How does a binder grip a surface that mixes greasy patches, exposed backbone and positive charge? That is the problem posed by this site on the metazoan large ribosomal subunit protein eL14. All structures and binding changes here come from a computational model assessing predicted interfaces, not from measurement.

Target: MVFTRFVEVGRVAIITDGPDTGKLCVIIDVVDQKKALIDGPAHGVKRQALQFNRMSLLDYTIKIPRSAREKTVKKAWAAAEIDKQWAESSRYKKTELRKRRAALTDFQRFKVKLLKRERQRIIRGKEKLIQKGK

Starting nanobody, numbered sequentially: QVQLVESGGGLVQAGGSLRLSCGASGTNFRLNVMGWYRQASGKQRELVASIDDLGDTEYADSVKGRFTISRDNAKNTVYLQMNSLKPEDTAVYYCKATWGFLGREYNYWGQGTQVTVSS

The two are predicted to dock like this:
């Protein structure tokens, strides 16, 4: 098996945690073994440091120098047709399915919360009746 | 220092189920391709299942439909659900983690957990 998704300058990644979850970015510099400087102007992701635990690497790279400026990143991103490749990929479809499942889990958790509130309301009502009957 | 610790092995009757766990520490677990390998006595170590950082899975033909690999990146843990176990599944099961950093591939192995399936 050939391992091809290396941490490197020009590596395209998807953000997996935080406000930019699901958006694409590119590694523009490697800070250390725990984090990289990323930029994602095509997806509205501001230049920032991001821990590797908050991203997943994709099979795409763009040709940029280390710490390339935003304009250079935009140009290389468009030239590599990253957005087109991403939209056609099975990974995009799996990512969207994962988002939908997460949204359903949040809804299910909300439904459980409502049921717990209803149970508590019934219990409190019965406690009031017991106190009055005493 | 990267450590991989397997658990969940044991003795089970044919047709039974086991769930193996592999906990990882000391690395960027999320970026690793995680895999389960097994080695039966007198045989070469073989891939059983793998799951990459995007959730894409691969299975050996001999376990397709019976085994399921999954990962929990929040807990730095990979799992192998083994159903419909057969005596030929008896082996030491190893967890492997692989990632690529600045042009180099890094591989890490656990110490293994014994799975024994009796007829």
């Amino acid at each position: 098996m050939v391992f091809t998704r290396f941490v490197e300058v020009g590596r395209v990644a998807i953000i997996t945690d935080g406000p930019d979850t699901g958006k694409l970015c590119v590694i523009i510099d490697v800070v250390d073994q725990k984090k990289a400087l990323i930029d994602g102007p095509a997806h509205g992701v501001k230049r920032q440091a991001l821990q590797f635990n908050r991203m997943s690497l994709l099979d795409y790279t763009i040709k940029i120098p280390r710490s390339a400026r935003e304009k250079t990143v935009k140009k290389a991103w468009a030239a590599a047709e990253i957005d087109k490749q991403w939209a056609e990929s099975s990974r995009y479809k799996k990512t969207e399915l994962r988002k939908r499942r997460a949204a359903l889990t949040d809804f299910q958790r909300f439904k459980v919360k409502l049921l717990k509130r209803e149970r508590q309301r019934i219990i409190r009502g019965k406690e009031k009746l017991i106190q009055k009957g005493k | 220092q990267v450590q991989l610790v397997e658990s969940g092995g044991g003795l089970v009757q044919a047709g039974g189920s086991l769930r193996l766990s592999c906990g990882a520490s000391g690395t960027n677990f999320r970026l690793n391709v995680m895999g389960w390998y097994r080695q039966a006595s007198g045989k070469q170590r073989e891939l059983v299942a793998s799951i990459d950082d995007l959730g894409d899975t691969e299975y050996a033909d001999s376990v397709k439909g019976r085994f399921t690999i999954s990962r929990d990146n929040a807990k730095n843990t990979v799992y192998l659900q083994m159903n419909s176990l057969k005596p030929e599944d008896t082996a030491v099961y190893y967890c492997k983690a692989t990632w690529g950093f600045l042009g180099r591939e890094y591989n890490y192995w656990g110490q293994g957990t014994q799975v024994t399936v009796s007829s």

Each step mutates the incumbent, the best design so far. Mutated residues are the binder's, and their partners are the target's.

What do N28M and L54Q do? N28 in CDR1 hydrogen-bonds to the Q33 backbone, while L54 in CDR2 rests against S56, L58 and R91.

Prediction: The pair is expected to reduce affinity greatly, and no reliable complex emerges. Methionine cannot make that hydrogen bond and glutamine is more polar than leucine, so either could be responsible.

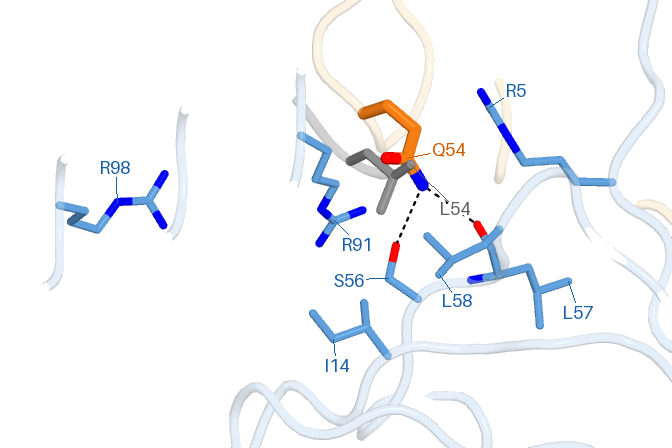
L54Q near target S56, L58 and R91, with the old side chain gray, the new one orange and target residues blue. In every panel, a dashed line is a polar contact in that particular model; only those that persist from model to model count as bonds in the text.

How about R30E with D52W? R30 in CDR1 hydrogen-bonds to T16, S56 and the M55 backbone and lies against N53. D52 in CDR2 forms a salt bridge with R5.

Prediction: This variant is predicted to bind far worse, with its placement uncertain. Reversing one charge and removing another probably costs polar contacts in both loops.

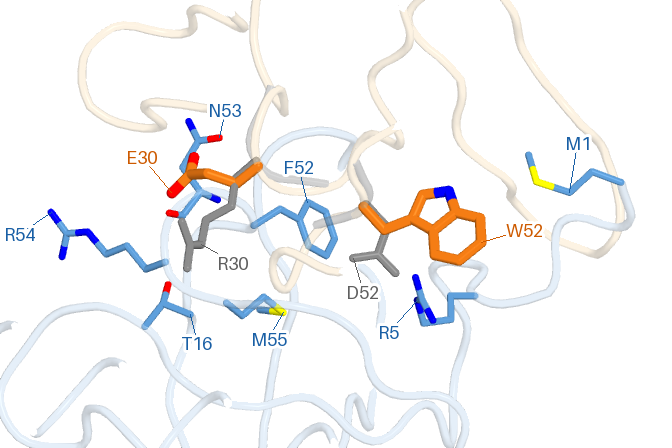
R30E and D52W, overlaid on the earlier pose, near target R5, T16 and M55.

Suppose the step is R30L with R104W? R30 has its hydrogen-bond network, whereas R104 in CDR3 only grazes F6.

Prediction: The change is predicted to be very harmful, leaving no dependable binding geometry. Leucine cannot donate arginine's hydrogen bonds, though tryptophan may contribute too.

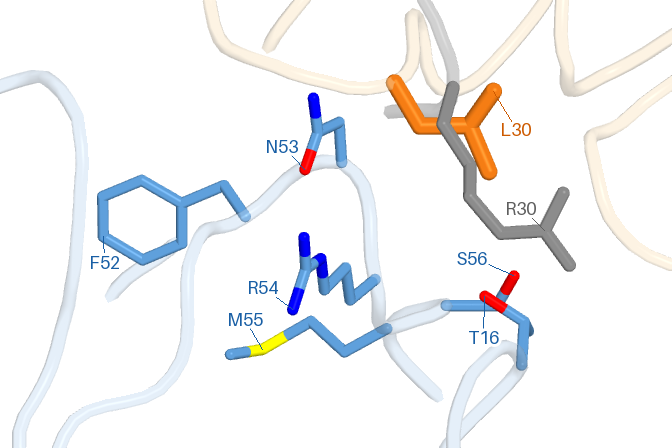
R30L beside target T16, N53 and S56.

What happens when N28M joins R30F? These CDR1 side chains bond to Q33 and to T16, M55 and S56, respectively.

Prediction: Expected affinity falls sharply, and the model cannot settle on an arrangement. Two hydrophobic replacements plausibly leave the target's polar groups without partners.

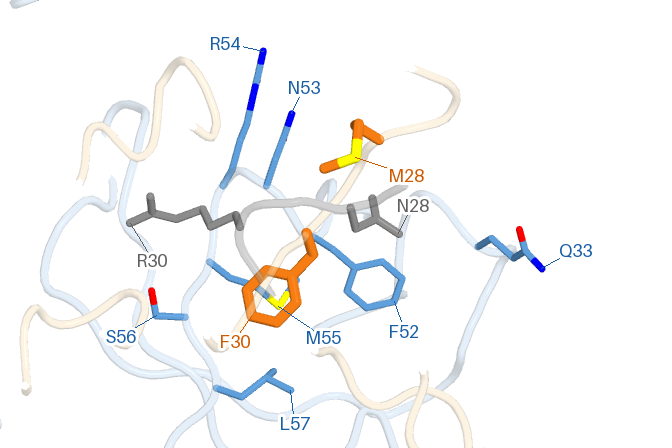
N28M and R30F near target Q33, N53 and S56.

Take L102F and R104F in CDR3: what follows? L102 pairs backbone to backbone with V7 and leans on V30, while R104 skims F6.

Prediction: Much worse binding is predicted, without a trustworthy structure. The contacts offer no clear explanation, and either ring could be involved.

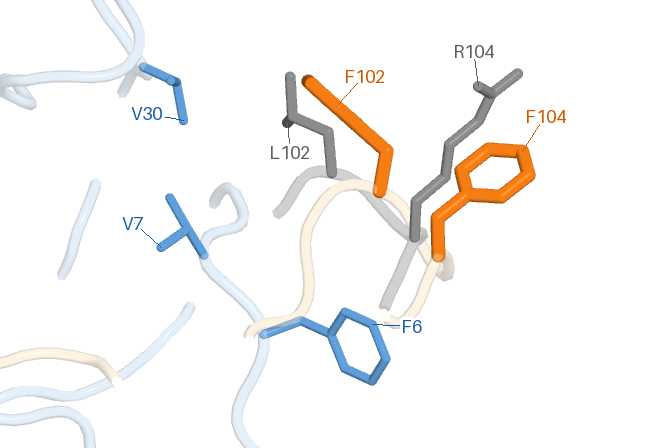
L102F and R104F, overlaid on the earlier pose, near target F6, V7 and V30.

And D53F with W99L? D53 in CDR2 salt-bridges R5 and hydrogen-bonds to the L57 backbone. W99 in CDR3 brushes F3, V7 and Q33.

Prediction: These mutations are expected to reduce affinity severely, and the docking is uncertain. Phenylalanine may be too bulky and nonpolar here, or W99 may help shape its loop.

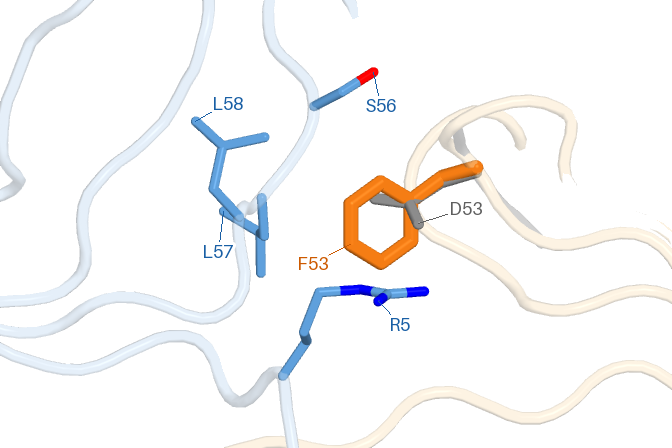
D53F, overlaid on the earlier pose, near target R5 and L57.

How do T98I and G103A fare? In CDR3, T98 sits against F3 and G103 lies at the edge of F6.

Prediction: The variant is predicted to bind worse. I98 keeps F3 and adds M1, while A103 remains marginal to F6. These contacts do not explain the loss.

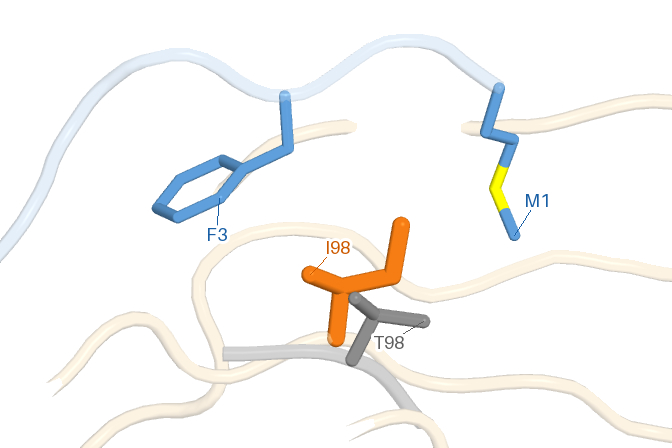
T98I beside target M1 and F3.

What of L31R with G100F? L31 in CDR1 contacts F52, and G100 in CDR3 makes a backbone hydrogen bond with V7.

Prediction: A large loss of affinity is expected, with no credible complex. Arginine brings charge to a greasy patch, and a ring replacing glycine may obstruct the backbone pairing.

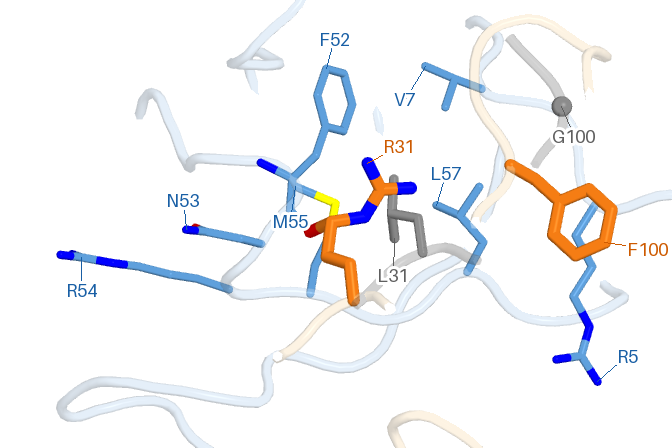
L31R and G100F near target V7, F52 and L57.

Where do R30P and G103K lead? R30 bonds to T16, M55 and S56, while G103 hardly meets F6.

Prediction: They are predicted to be highly harmful, and the binding mode is unresolved. Like the earlier replacements for R30, proline lacks a side-chain hydrogen-bond donor, though none was tested alone.

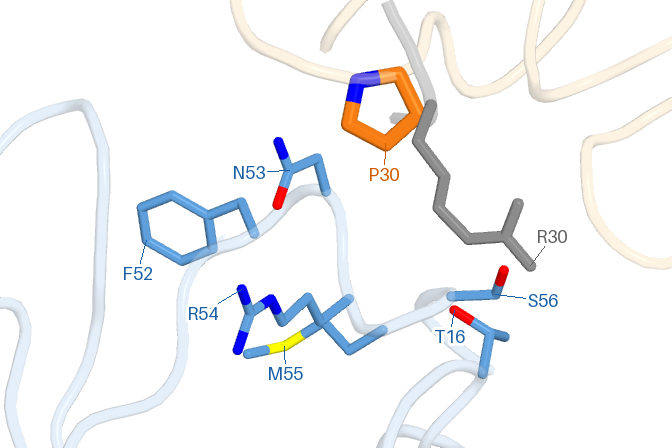
R30P near target T16, M55 and S56.

Now, what about L54Y with L102F? L54 contacts S56, L58 and R91, and L102 contacts V7 and V30.

Prediction: The pair is expected to enhance affinity and becomes the incumbent. Y54 lies along R91 and K94, hydrogen-bonding to T95, R98 and the R91 backbone. F102 retains the V7 backbone bond and covers V7, E8, V9 and V30. The binder's F29 and R30 gain backbone bonds to target N53, and its L31 reaches V7. However, R30 loses its T16 bond, and D53 loses its bonds to R5 and L57. Broader packing may outweigh those losses. Since F102 can be accommodated, suspicion in its earlier pairing shifts toward R104F.

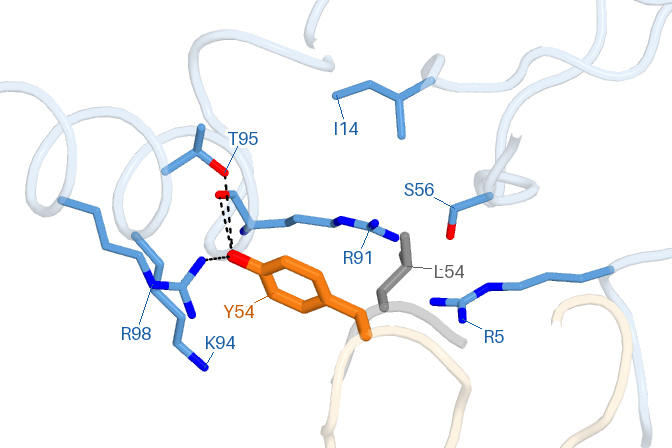
L54Y near target R91, K94, T95 and R98.

What comes of Y54W with G103S? Y54 engages R91, K94, T95 and R98, while G103 grazes F6.

Prediction: The change is predicted to be harmless but no advance, so the incumbent stays. W54 contacts R5, I14, S56, L57, L58 and R91 and bonds to the L57 backbone, while S103 stays peripheral. Binder D53 regains R5 but loses its S56 bond, and the binder's L31 and D56 release V7 and K94, respectively. The trades seem to cancel.

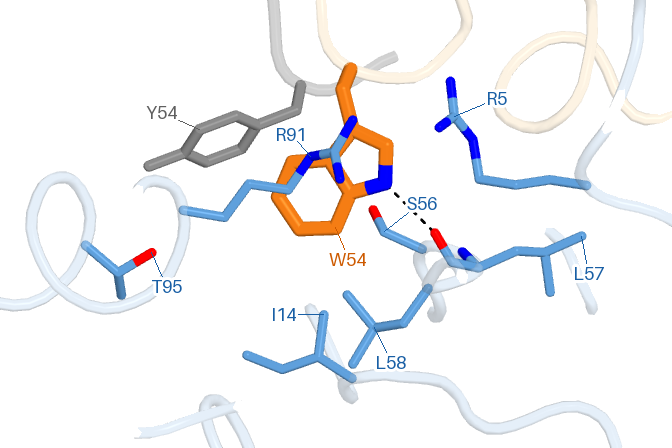
Y54W among target R5, I14, L57, L58 and R91.

Consider N28K with Y54I: which way does it go? N28 bonds to the Q33 backbone and now also touches F52. Y54 lies along the R91 helix.

Prediction: Binding is predicted to be far worse, with no reliable placement. Lysine may not reproduce asparagine's short bond, or isoleucine's branching may fit poorly.

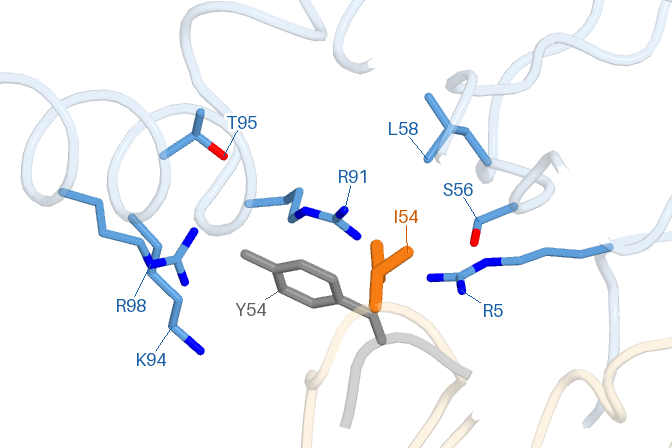
Y54I near target R91, K94 and T95.

What about the conservative pair N28Q and R104K? N28 meets Q33 and F52, and R104 just reaches F6.

Prediction: Predicted affinity drops steeply, and the complex is again uncertain. Exact side-chain length may matter at binder position 28. R104's faint contact explains little, yet every variant altering either position has fared badly.

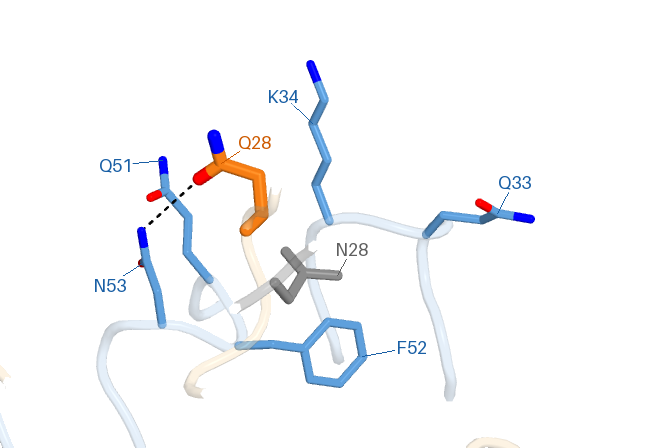
N28Q beside target Q33 and F52.

How does the incumbent respond to D53S and F101L? D53 now hydrogen-bonds to S56, and F101 in CDR3 covers V7 and V30.

Prediction: This step is expected to reduce affinity. S53 only skims S56 and L57, and L101 keeps V7 but loses V30. The binder's F29 and R30 lose their backbone bonds to target N53, and Y54 loses T95, although R30 bonds to S56 and Y54 gains L57 and L58. The smaller side chains probably fill the site less well.

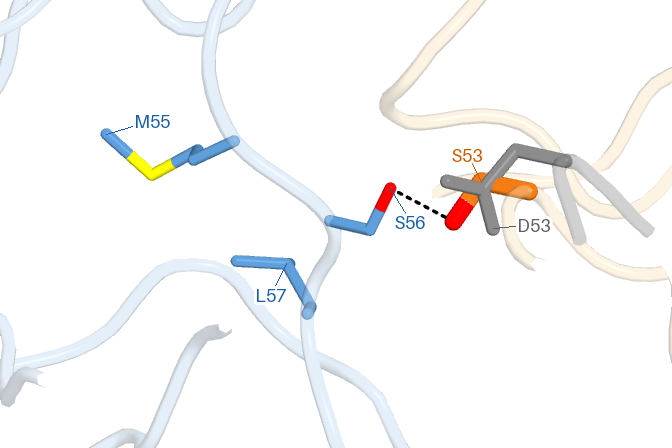
D53S near target S56 and L57.

What results from D53N with Y54L? D53 holds S56, while Y54 contacts R91, K94, T95 and R98.

Prediction: The pair is predicted to be helpful and becomes the incumbent. Binder N53 hydrogen-bonds to R5 and the L57 backbone. The restored L54 nestles against R5, L58 and R91, and its backbone bonds to R91. Binder R30 gains M55 packing and bonds to S56 and the target's N53 backbone. An amide both donates and accepts hydrogen bonds, which may suit this spot, but the two mutations share the credit.

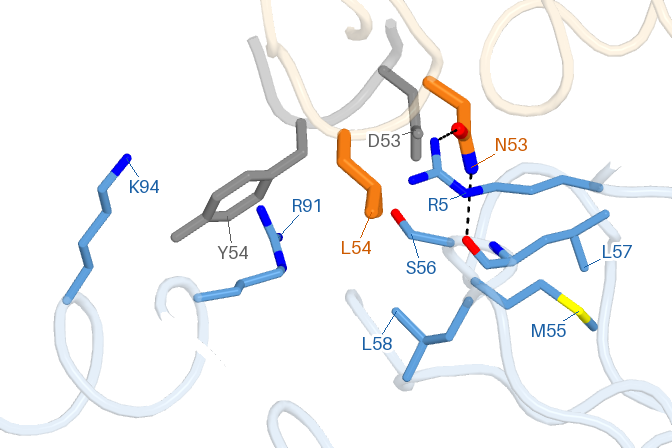
D53N and Y54L near target R5, L57, L58 and R91.

This is the best design overall. It differs from the start only by D53N and L102F, has a confidently modelled interface and is predicted to bind far better.

Final sequence: QVQLVESGGGLVQAGGSLRLSCGASGTNFRLNVMGWYRQASGKQRELVASIDNLGDTEYADSVKGRFTISRDNAKNTVYLQMNSLKPEDTAVYYCKATWGFFGREYNYWGQGTQVTVSS

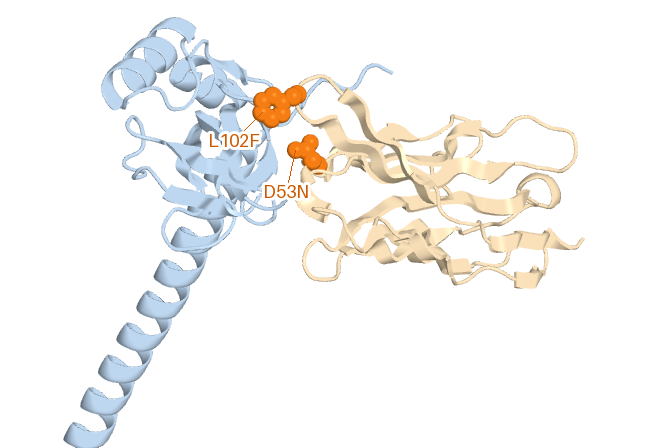
The final complex, with the target pale blue, the binder pale orange and side chains that differ from the start as orange spheres.

So what does this target want? In CDR1, the predictions favor N28 for the Q33 backbone, R30 for the polar cluster of target T16, N53 and S56, and hydrophobic L31 against V7, F52 and L57. In CDR2, they favor acidic D52 opposite R5, an amide at 53 bridging R5 and L57, and leucine at 54, where tyrosine and tryptophan also fit. In CDR3, they favor G100 and F102 pairing with the V7 backbone, with the rings of F101 and F102 covering V7 and V30. The binder's V33, T98 and E105 surround target F3.

The predictions argue against replacing binder N28, R30 or R104, adding bulk at 52, 53 or 100, putting charge at 31, or shrinking F101. Because every step changes two residues, these warnings remain inferences about individual positions.